Target, uracil phosphoribosyltransferase from Bifidobacterium adolescentis: MDIHVLNHPLVDHKLTVLRDKNTPSSTFRELVSELVMLEAYEATRDIEVVDKPIETPVAPMIGKHIAAPAPIIVPVLRAGLGMLDGMTKMIPSAEVGFLGMKRDEENPTQQITYANRLPEDLTGRQCFLIDPMLATGGTLVAATHYLAERGAKDITAVCILGAPEGLKFVEENLDPSIKFKLVLCAVDEKLNDKCYIVPGLGDAGDRLYGVID

Starting binder, an 84-residue minibinder: SARAGLLEALRRLFAAIGDEELAELEREVYGFIRLYPPTRGNEKILRGLLEFVADFVGPEFEDAYDELVRASERYMDELDRRRQ

Folding the sequences together gives this model.
Amino acid sequence: MDIHVLNHPLVDHKLTVLRDKNTPSSTFRELVSELVMLEAYEATRDIEVVDKPIETPVAPMIGKHIAAPAPIIVPVLRAGLGMLDGMTKMIPSAEVGFLGMKRDEENPTQQITYANRLPEDLTGRQCFLIDPMLATGGTLVAATHYLAERGAKDITAVCILGAPEGLKFVEENLDPSIKFKLVLCAVDEKLNDKCYIVPGLGDAGDRLYGVID
Amino acid sequence: SARAGLLEALRRLFAAIGDEELAELEREVYGFIRLYPPTRGNEKILRGLLEFVADFVGPEFEDAYDELVRASERYMDELDRRRQ
Repeated sequence: MDIHVLNHPLVDHKLTVLRDKNTPSSTFRELVSELVMLEAYEATRDIEVVDKPIETPVAPMIGKHIAAPAPIIVPVLRAGLGMLDGMTKMIPSAEVGFLGMKRDEENPTQQITYANRLPEDLTGRQCFLIDPMLATGGTLVAATHYLAERGAKDITAVCILGAPEGLKFVEENLDPSIKFKLVLCAVDEKLNDKCYIVPGLGDAGDRLYGVID
Repeated sequence: SARAGLLEALRRLFAAIGDEELAELEREVYGFIRLYPPTRGNEKILRGLLEFVADFVGPEFEDAYDELVRASERYMDELDRRRQ
């Protein structure tokens, strides 16, 4: 499995502040956006570009534009919305899709799509699945397979933290024919008995939004 | 303010639906509107997100959803005025 863990003193510093229980939610949101921008830089090393003739105020030149069809960013709805700010700043031409998944109550061994706002045909599209936490890996595998069934060309998951259990689950359960890459800021020690990443950062939704009345 | 009106309309819609499985979706949409800067990029995200919310609205909640749409339009108009 193609895994990229960022290794940079600025990522280490920002992640340390992000983890600190005393960091207020406004600073937490800023740091998530900043870390995601750094991850997007790494995640897009192989993004397809095409020549684009332009004129500067001084002279004509041949520049580069991201190739059509535009990539698509798909937040996994459990705090994935908090990562969109950073992703869309780095890839402003990207489309944003939405995918909700839950366990099928009539067939509990399966995941079901309970809502989506995605193109019906993703052929040739590079897709970025975003979720701050790769804990158990089940939703990420299901979401990746959903996109691939619609023809997605390659799929990059962008997470802030991962647990070894989740990485292992993804490696063991992901269809090996899918071009898949995972970008992370860190891999932590383990999951606890509530499936929280340890040492982690707590509940990402709680940290991003605080208590909602 | 127009943002406060949008947040109120959102809470009314999800309260009317009353589906606890949607609590996390409500939390994320509410938090996104309340807590993220209203950049042009985030405005675009909000438009798509409100259309995604429509997938959960049965016909008996259509009036509450229409109110949410109108509140969002007022909010977007206010943002446009501030940028001019």

The site on the target comprised a nonpolar patch (L77, L81, F98), a strand running from Y114 to R117, a loop bearing R78, and helical surfaces presenting R29, D85, T88, D206 and Y209. The binder faced it mainly with helices 2 and 3. All structures and effects on binding were computed, and none was measured. Each mutant was made from, and compared with, the best design so far, termed the reference.

## Mutant 1

Against the reference, L35→F likely tied on predicted binding. At the end of binder helix 2, both side chains lay against target R29 and Y209, so the ring reached no new partner.

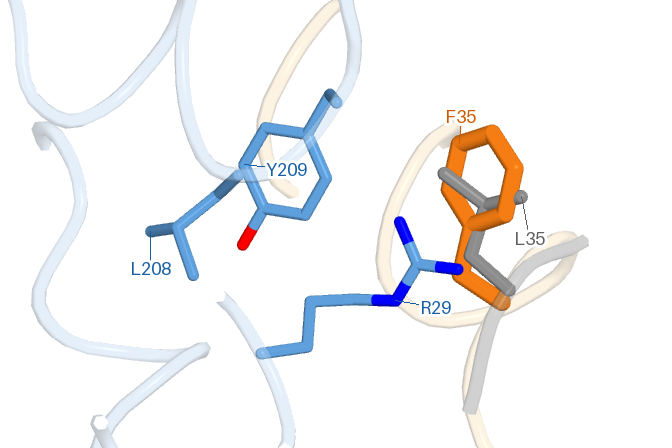
L35→F, with the old side chain gray, the new one orange, and target R29, L208 and Y209 blue. Here and below, any dashes link polar atoms that lie close in one sampled model; the discussion ignores those that don't recur across predictions.

## Mutant 2

The E51→L mutant was predicted to bind about as strongly as the reference. In helix 3, a marginal contact with target R117 gave way to a hydrogen bond from the binder backbone to target N116, without evident benefit.

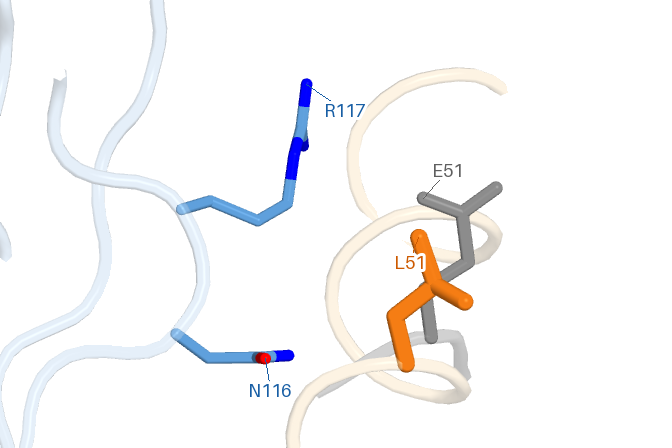
E51→L beside target N116 and R117.

## Mutant 3

With G5→A + E21→P + L25→I + F56→L, computed affinity fell slightly. Binder I25 reached target L77 and Y114, L56 retained its partners, and A5 had none. P21 lost the salt bridge to target K102 and, lacking an amide hydrogen, may also have unsettled helix 2.

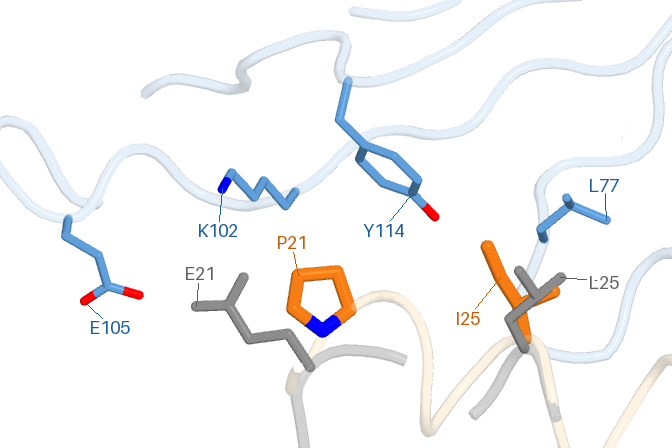
E21→P and L25→I with target L77, K102, E105 and Y114.

## Mutant 4

After E62→M + V69→A, the binder was expected to bind as before. Both positions lay in helix 4 and formed no lasting contact with the target in either design.

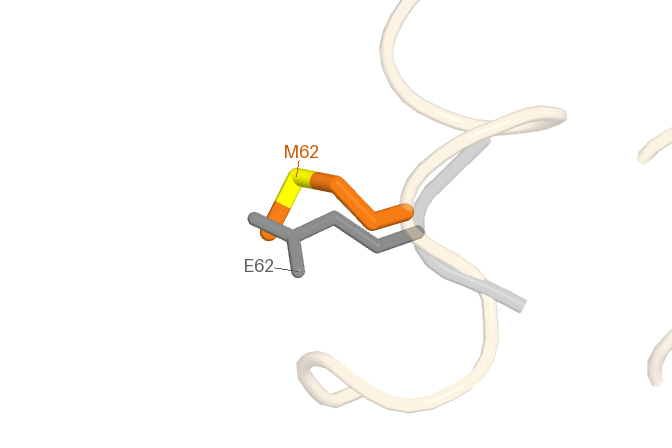
E62→M, with no target residue near enough to draw.

## Mutant 5

The R27→W mutant lost predicted affinity. In helix 2, arginine had formed a salt bridge with target D206 and a hydrogen bond to the target G205 backbone. Tryptophan rested against both residues and target Y209, but this packing apparently could not replace the polar bonds.

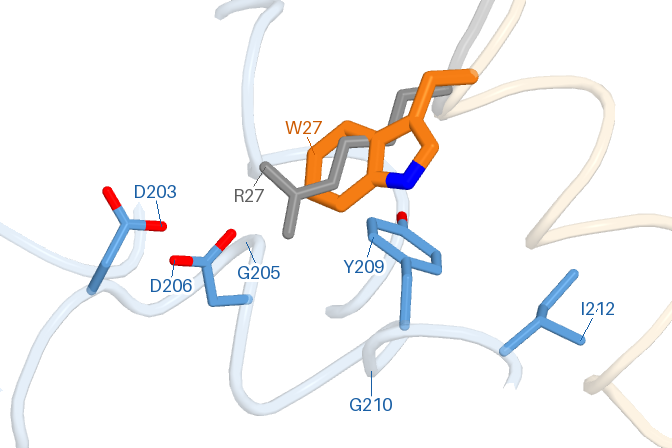
R27→W among target D203, G205, D206 and Y209.

## Mutant 6

R34→L + Y36→P + P37→G + P59→D was predicted to weaken binding. Binder L34 reached target I212 and D213, but loop residue 36 left target R29 and only grazed D85. Loss of the tyrosine ring or altered loop geometry may have been responsible.

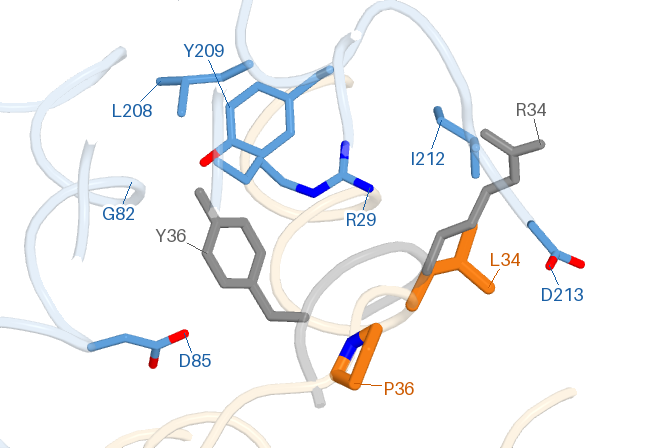
Y36→P and R34→L with target R29, D85, I212 and D213.

## Mutant 7

Against the reference, L35→F + G41→R + F56→L likely won on predicted binding, and it became the new reference. Binder R41 extended from helix 3 to target T88 and K89, where glycine had made no steady contact. Binder F35 kept its partners, while L56 held target Y114 but released A115. Since L35→F alone had tied, the arginine was a plausible contributor, although it was never isolated.

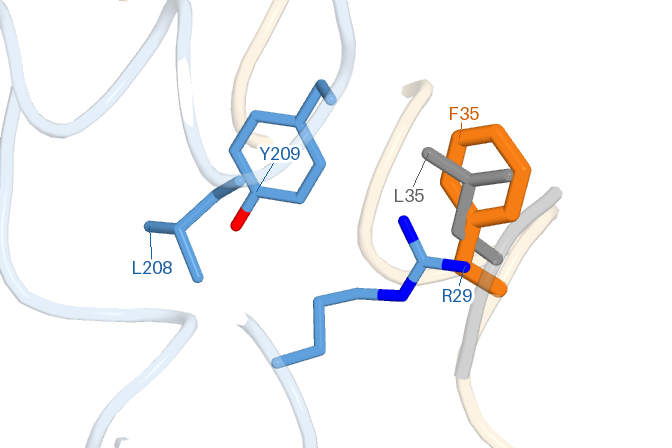
L35→F beside target R29, L208 and Y209.

## Mutant 8

In this background, the E51→L mutant was modelled as binding slightly more strongly, and it was carried forward. Leucine stayed against target R117 but gave up glutamate's salt bridge. Nonpolar contact with the arginine's aliphatic stem may have sufficed, though the earlier tie suggested a context-dependent benefit.

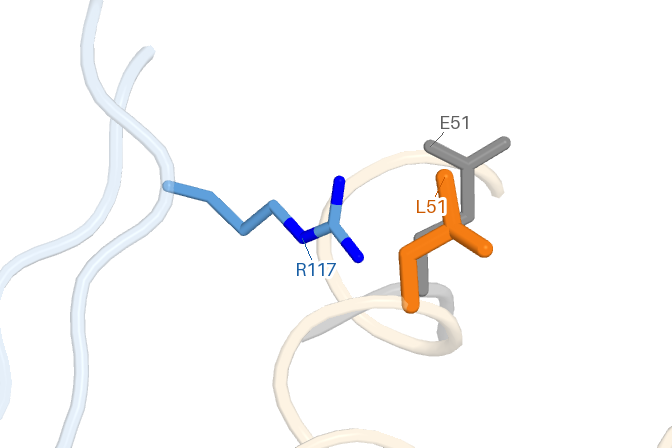
E51→L beside target R117.

## Mutant 9

With L51→E + G58→S + E78→D, predicted affinity dipped slightly, although the salt bridge to target R117 returned. Binder positions 58 and 78 lay outside the interface. The result was consistent with a mild preference for leucine at 51.

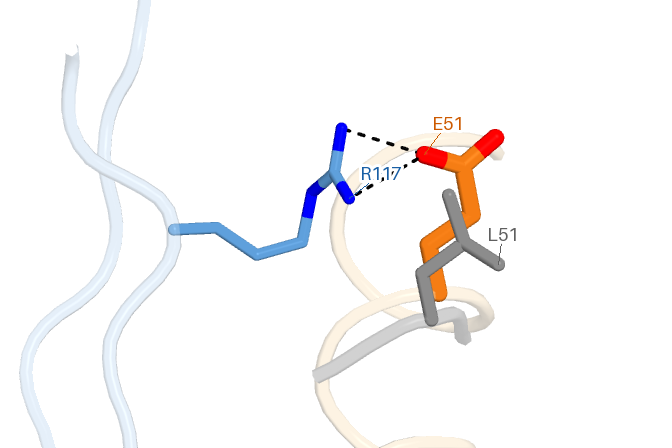
L51→E beside target R117.

## Mutant 10

After E21→P + V29→I + Y30→F + Y75→F, the binder was expected to bind far more loosely. Binder P21 lost a backbone hydrogen bond to target R78, and F30 drew away from target I212. Binder positions 29 and 75 made little or no contact. Proline may have disturbed helix 2, but its effect was not separated from the others.

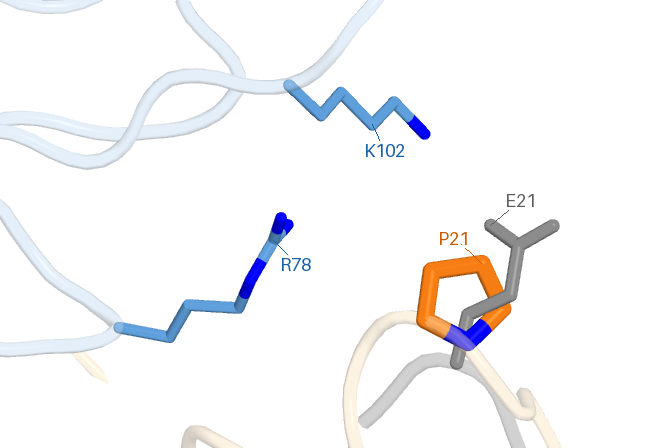
E21→P with target R78 and K102.

## Mutant 11

The R11→N + E28→Q + G31→V mutant lost much of its predicted affinity. Binder Q28 lacked glutamate's hydrogen bonds to target Y209 and the L81 backbone, while N11 shed only faint contacts. Binder V31 met target Y209 and I212, and its bulk may have displaced helix 2, since binder R27 also lost a salt bridge to target D203.

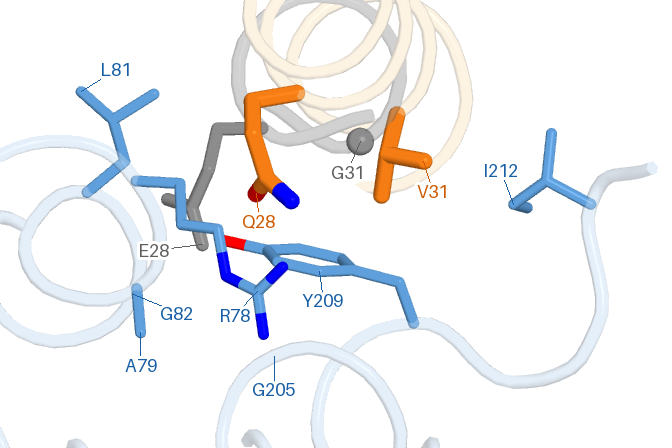
E28→Q and G31→V with target R78, L81, Y209 and I212.

## Mutant 12

R27→L + F35→L + Y36→T + F52→W was predicted to weaken binding greatly. The binder could not be placed reliably, so its new contacts were unknown. In the reference, R27 had paired with target D203 and D206, Y36 had covered target R29 and D85, and F52 had nestled among target L77, F98 and the Y114 strand, where tryptophan may not have fitted.

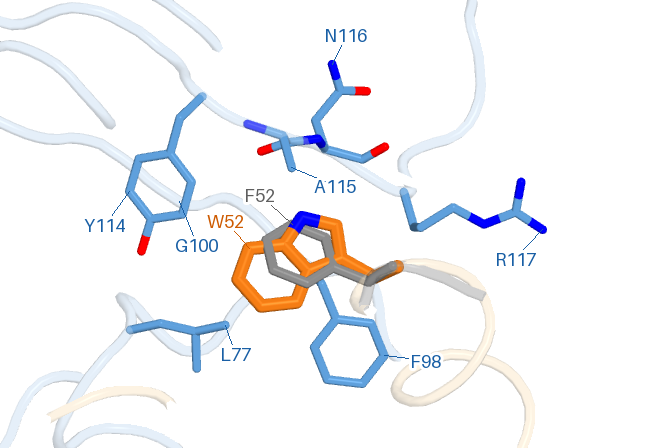
F52→W with target L77, F98, Y114 and R117.

## Mutant 13

Against the reference, E21→D + Y30→E + G48→D + L51→A likely tied on computed binding. Binder D21 kept the backbone hydrogen bond to target R78, and A51 still touched target R117. Binder D48 gained a salt bridge to that arginine as binder D55 lost one, possibly an even exchange. Binder E30 left target I212.

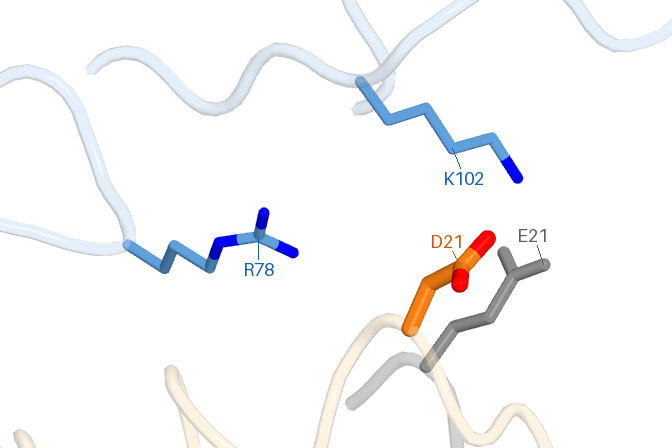
E21→D with target R78 and K102.

## Mutant 14

The L22→W + L51→E mutant was predicted to bind about as strongly as the reference. In helix 2, W22 spread over target R78 and Y114, while binder E51 added a backbone hydrogen bond to target R117. The extra packing may have offset a small cost of removing L51.

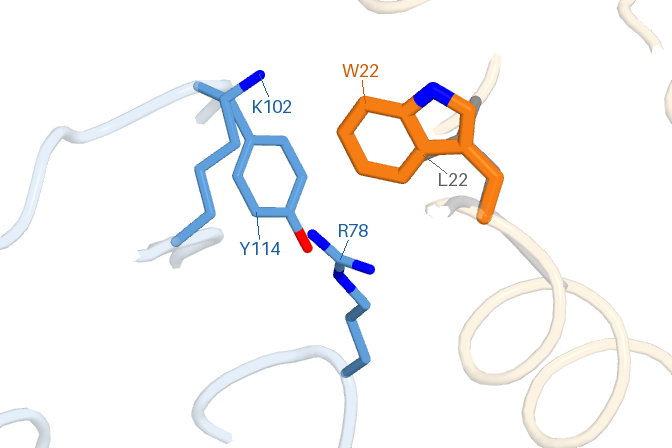
L22→W with target R78, K102 and Y114.

## Mutant 15

With R40→E, modelled affinity fell. Neither side chain at this helix 3 position engaged the target steadily, so the contacts did not explain the cost of reversing its charge.

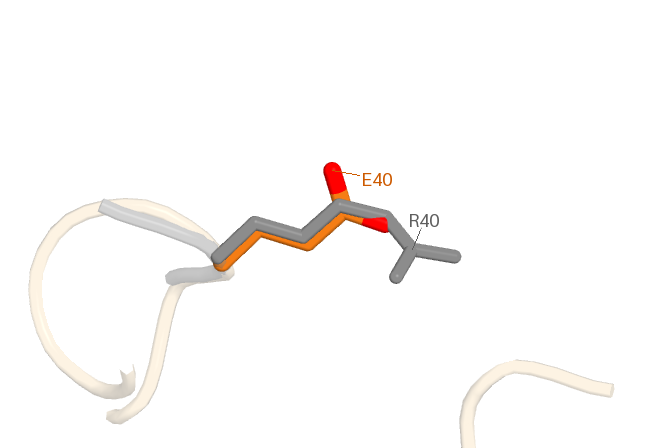
R40→E, with no target residue within drawing range.

## Mutant 16

After R11→K + G31→Y + L49→V, the binder was expected to bind far more loosely. Binder K11 lay clear of the target, and the shorter V49 still met target L81 and F98. Binder Y31 pressed on target Y209 and I212, while binder R27 and E28 lost, respectively, packing and a hydrogen bond with Y209. This again suggested crowding at position 31.

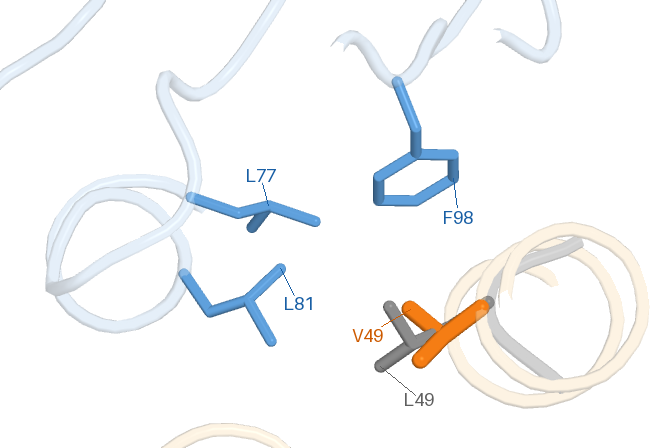
L49→V with target L77, L81 and F98.

## Mutant 17

The L13→V + Y30→E + R40→E + E43→Q mutant gained predicted affinity and became the reference. Binder residue 30 gave up target I212, and the other three had no stable target partner before or after. The contacts left the gain unexplained, particularly as R40→E alone had been unfavorable.

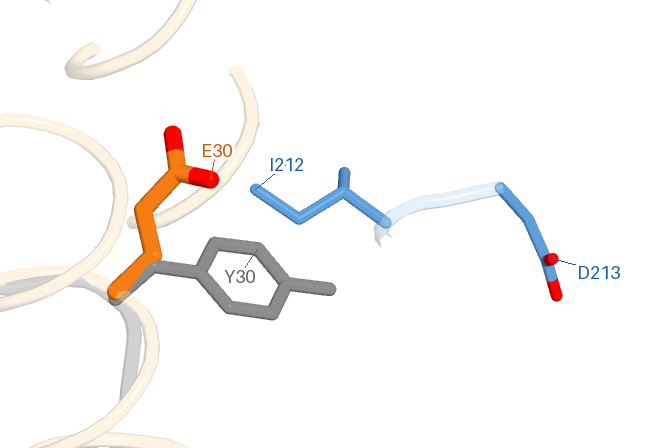
Y30→E with target I212 and D213.

## Mutant 18

G58→P + R74→E was predicted to strengthen binding slightly and was retained. Neither binder position, in a loop and helix 4 respectively, held a target contact. Proline may have stiffened the loop, but it was not tested alone.

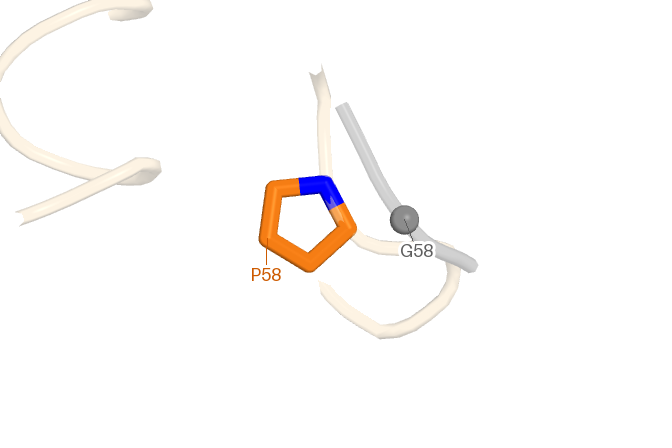
G58→P, with no target residue close enough to show.

## Final design

Mutant 18 was the best overall, with predicted binding far better than that of the start. It carried L13→V + Y30→E + L35→F + R40→E + G41→R + E43→Q + E51→L + F56→L + G58→P + R74→E.

Final sequence: SARAGLLEALRRVFAAIGDEELAELEREVEGFIRFYPPTERNQKILRGLLLFVADLVPPEFEDAYDELVRASEEYMDELDRRRQ

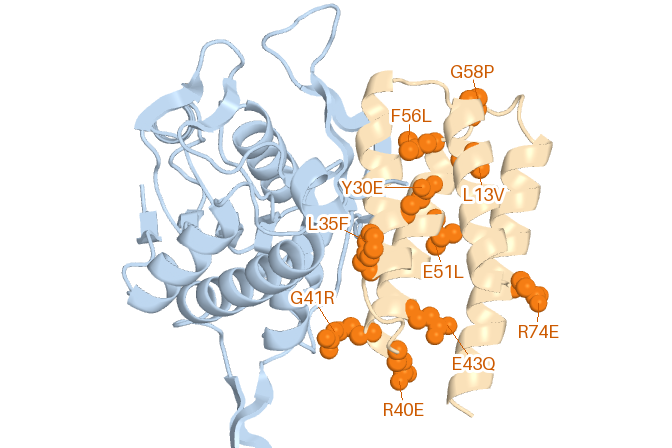
The final complex, with the target pale blue, the binder pale orange, and side chains differing from the start as orange spheres.

On binder helix 3, the predictions favored a nonpolar face, with L49 and F52 covering the target patch around F98. Flanking it were binder R41 against target T88, and binder D55 and, more weakly preferred, L51 against target R117.

On helix 2, they favored arginine at 27 for target D203 and D206, glutamate at 28 for the target L81 backbone, and glycine at 31 beside target Y209. Leucine or phenylalanine at binder position 35, followed by tyrosine at 36, suited target R29.

The predictions disfavored replacing binder R27, and also designs with proline at 21, bulk at 31, or loss of E28, Y36 or F52. Of these, only the cost at position 27 was shown by a single change; the rest were inferred from combinations.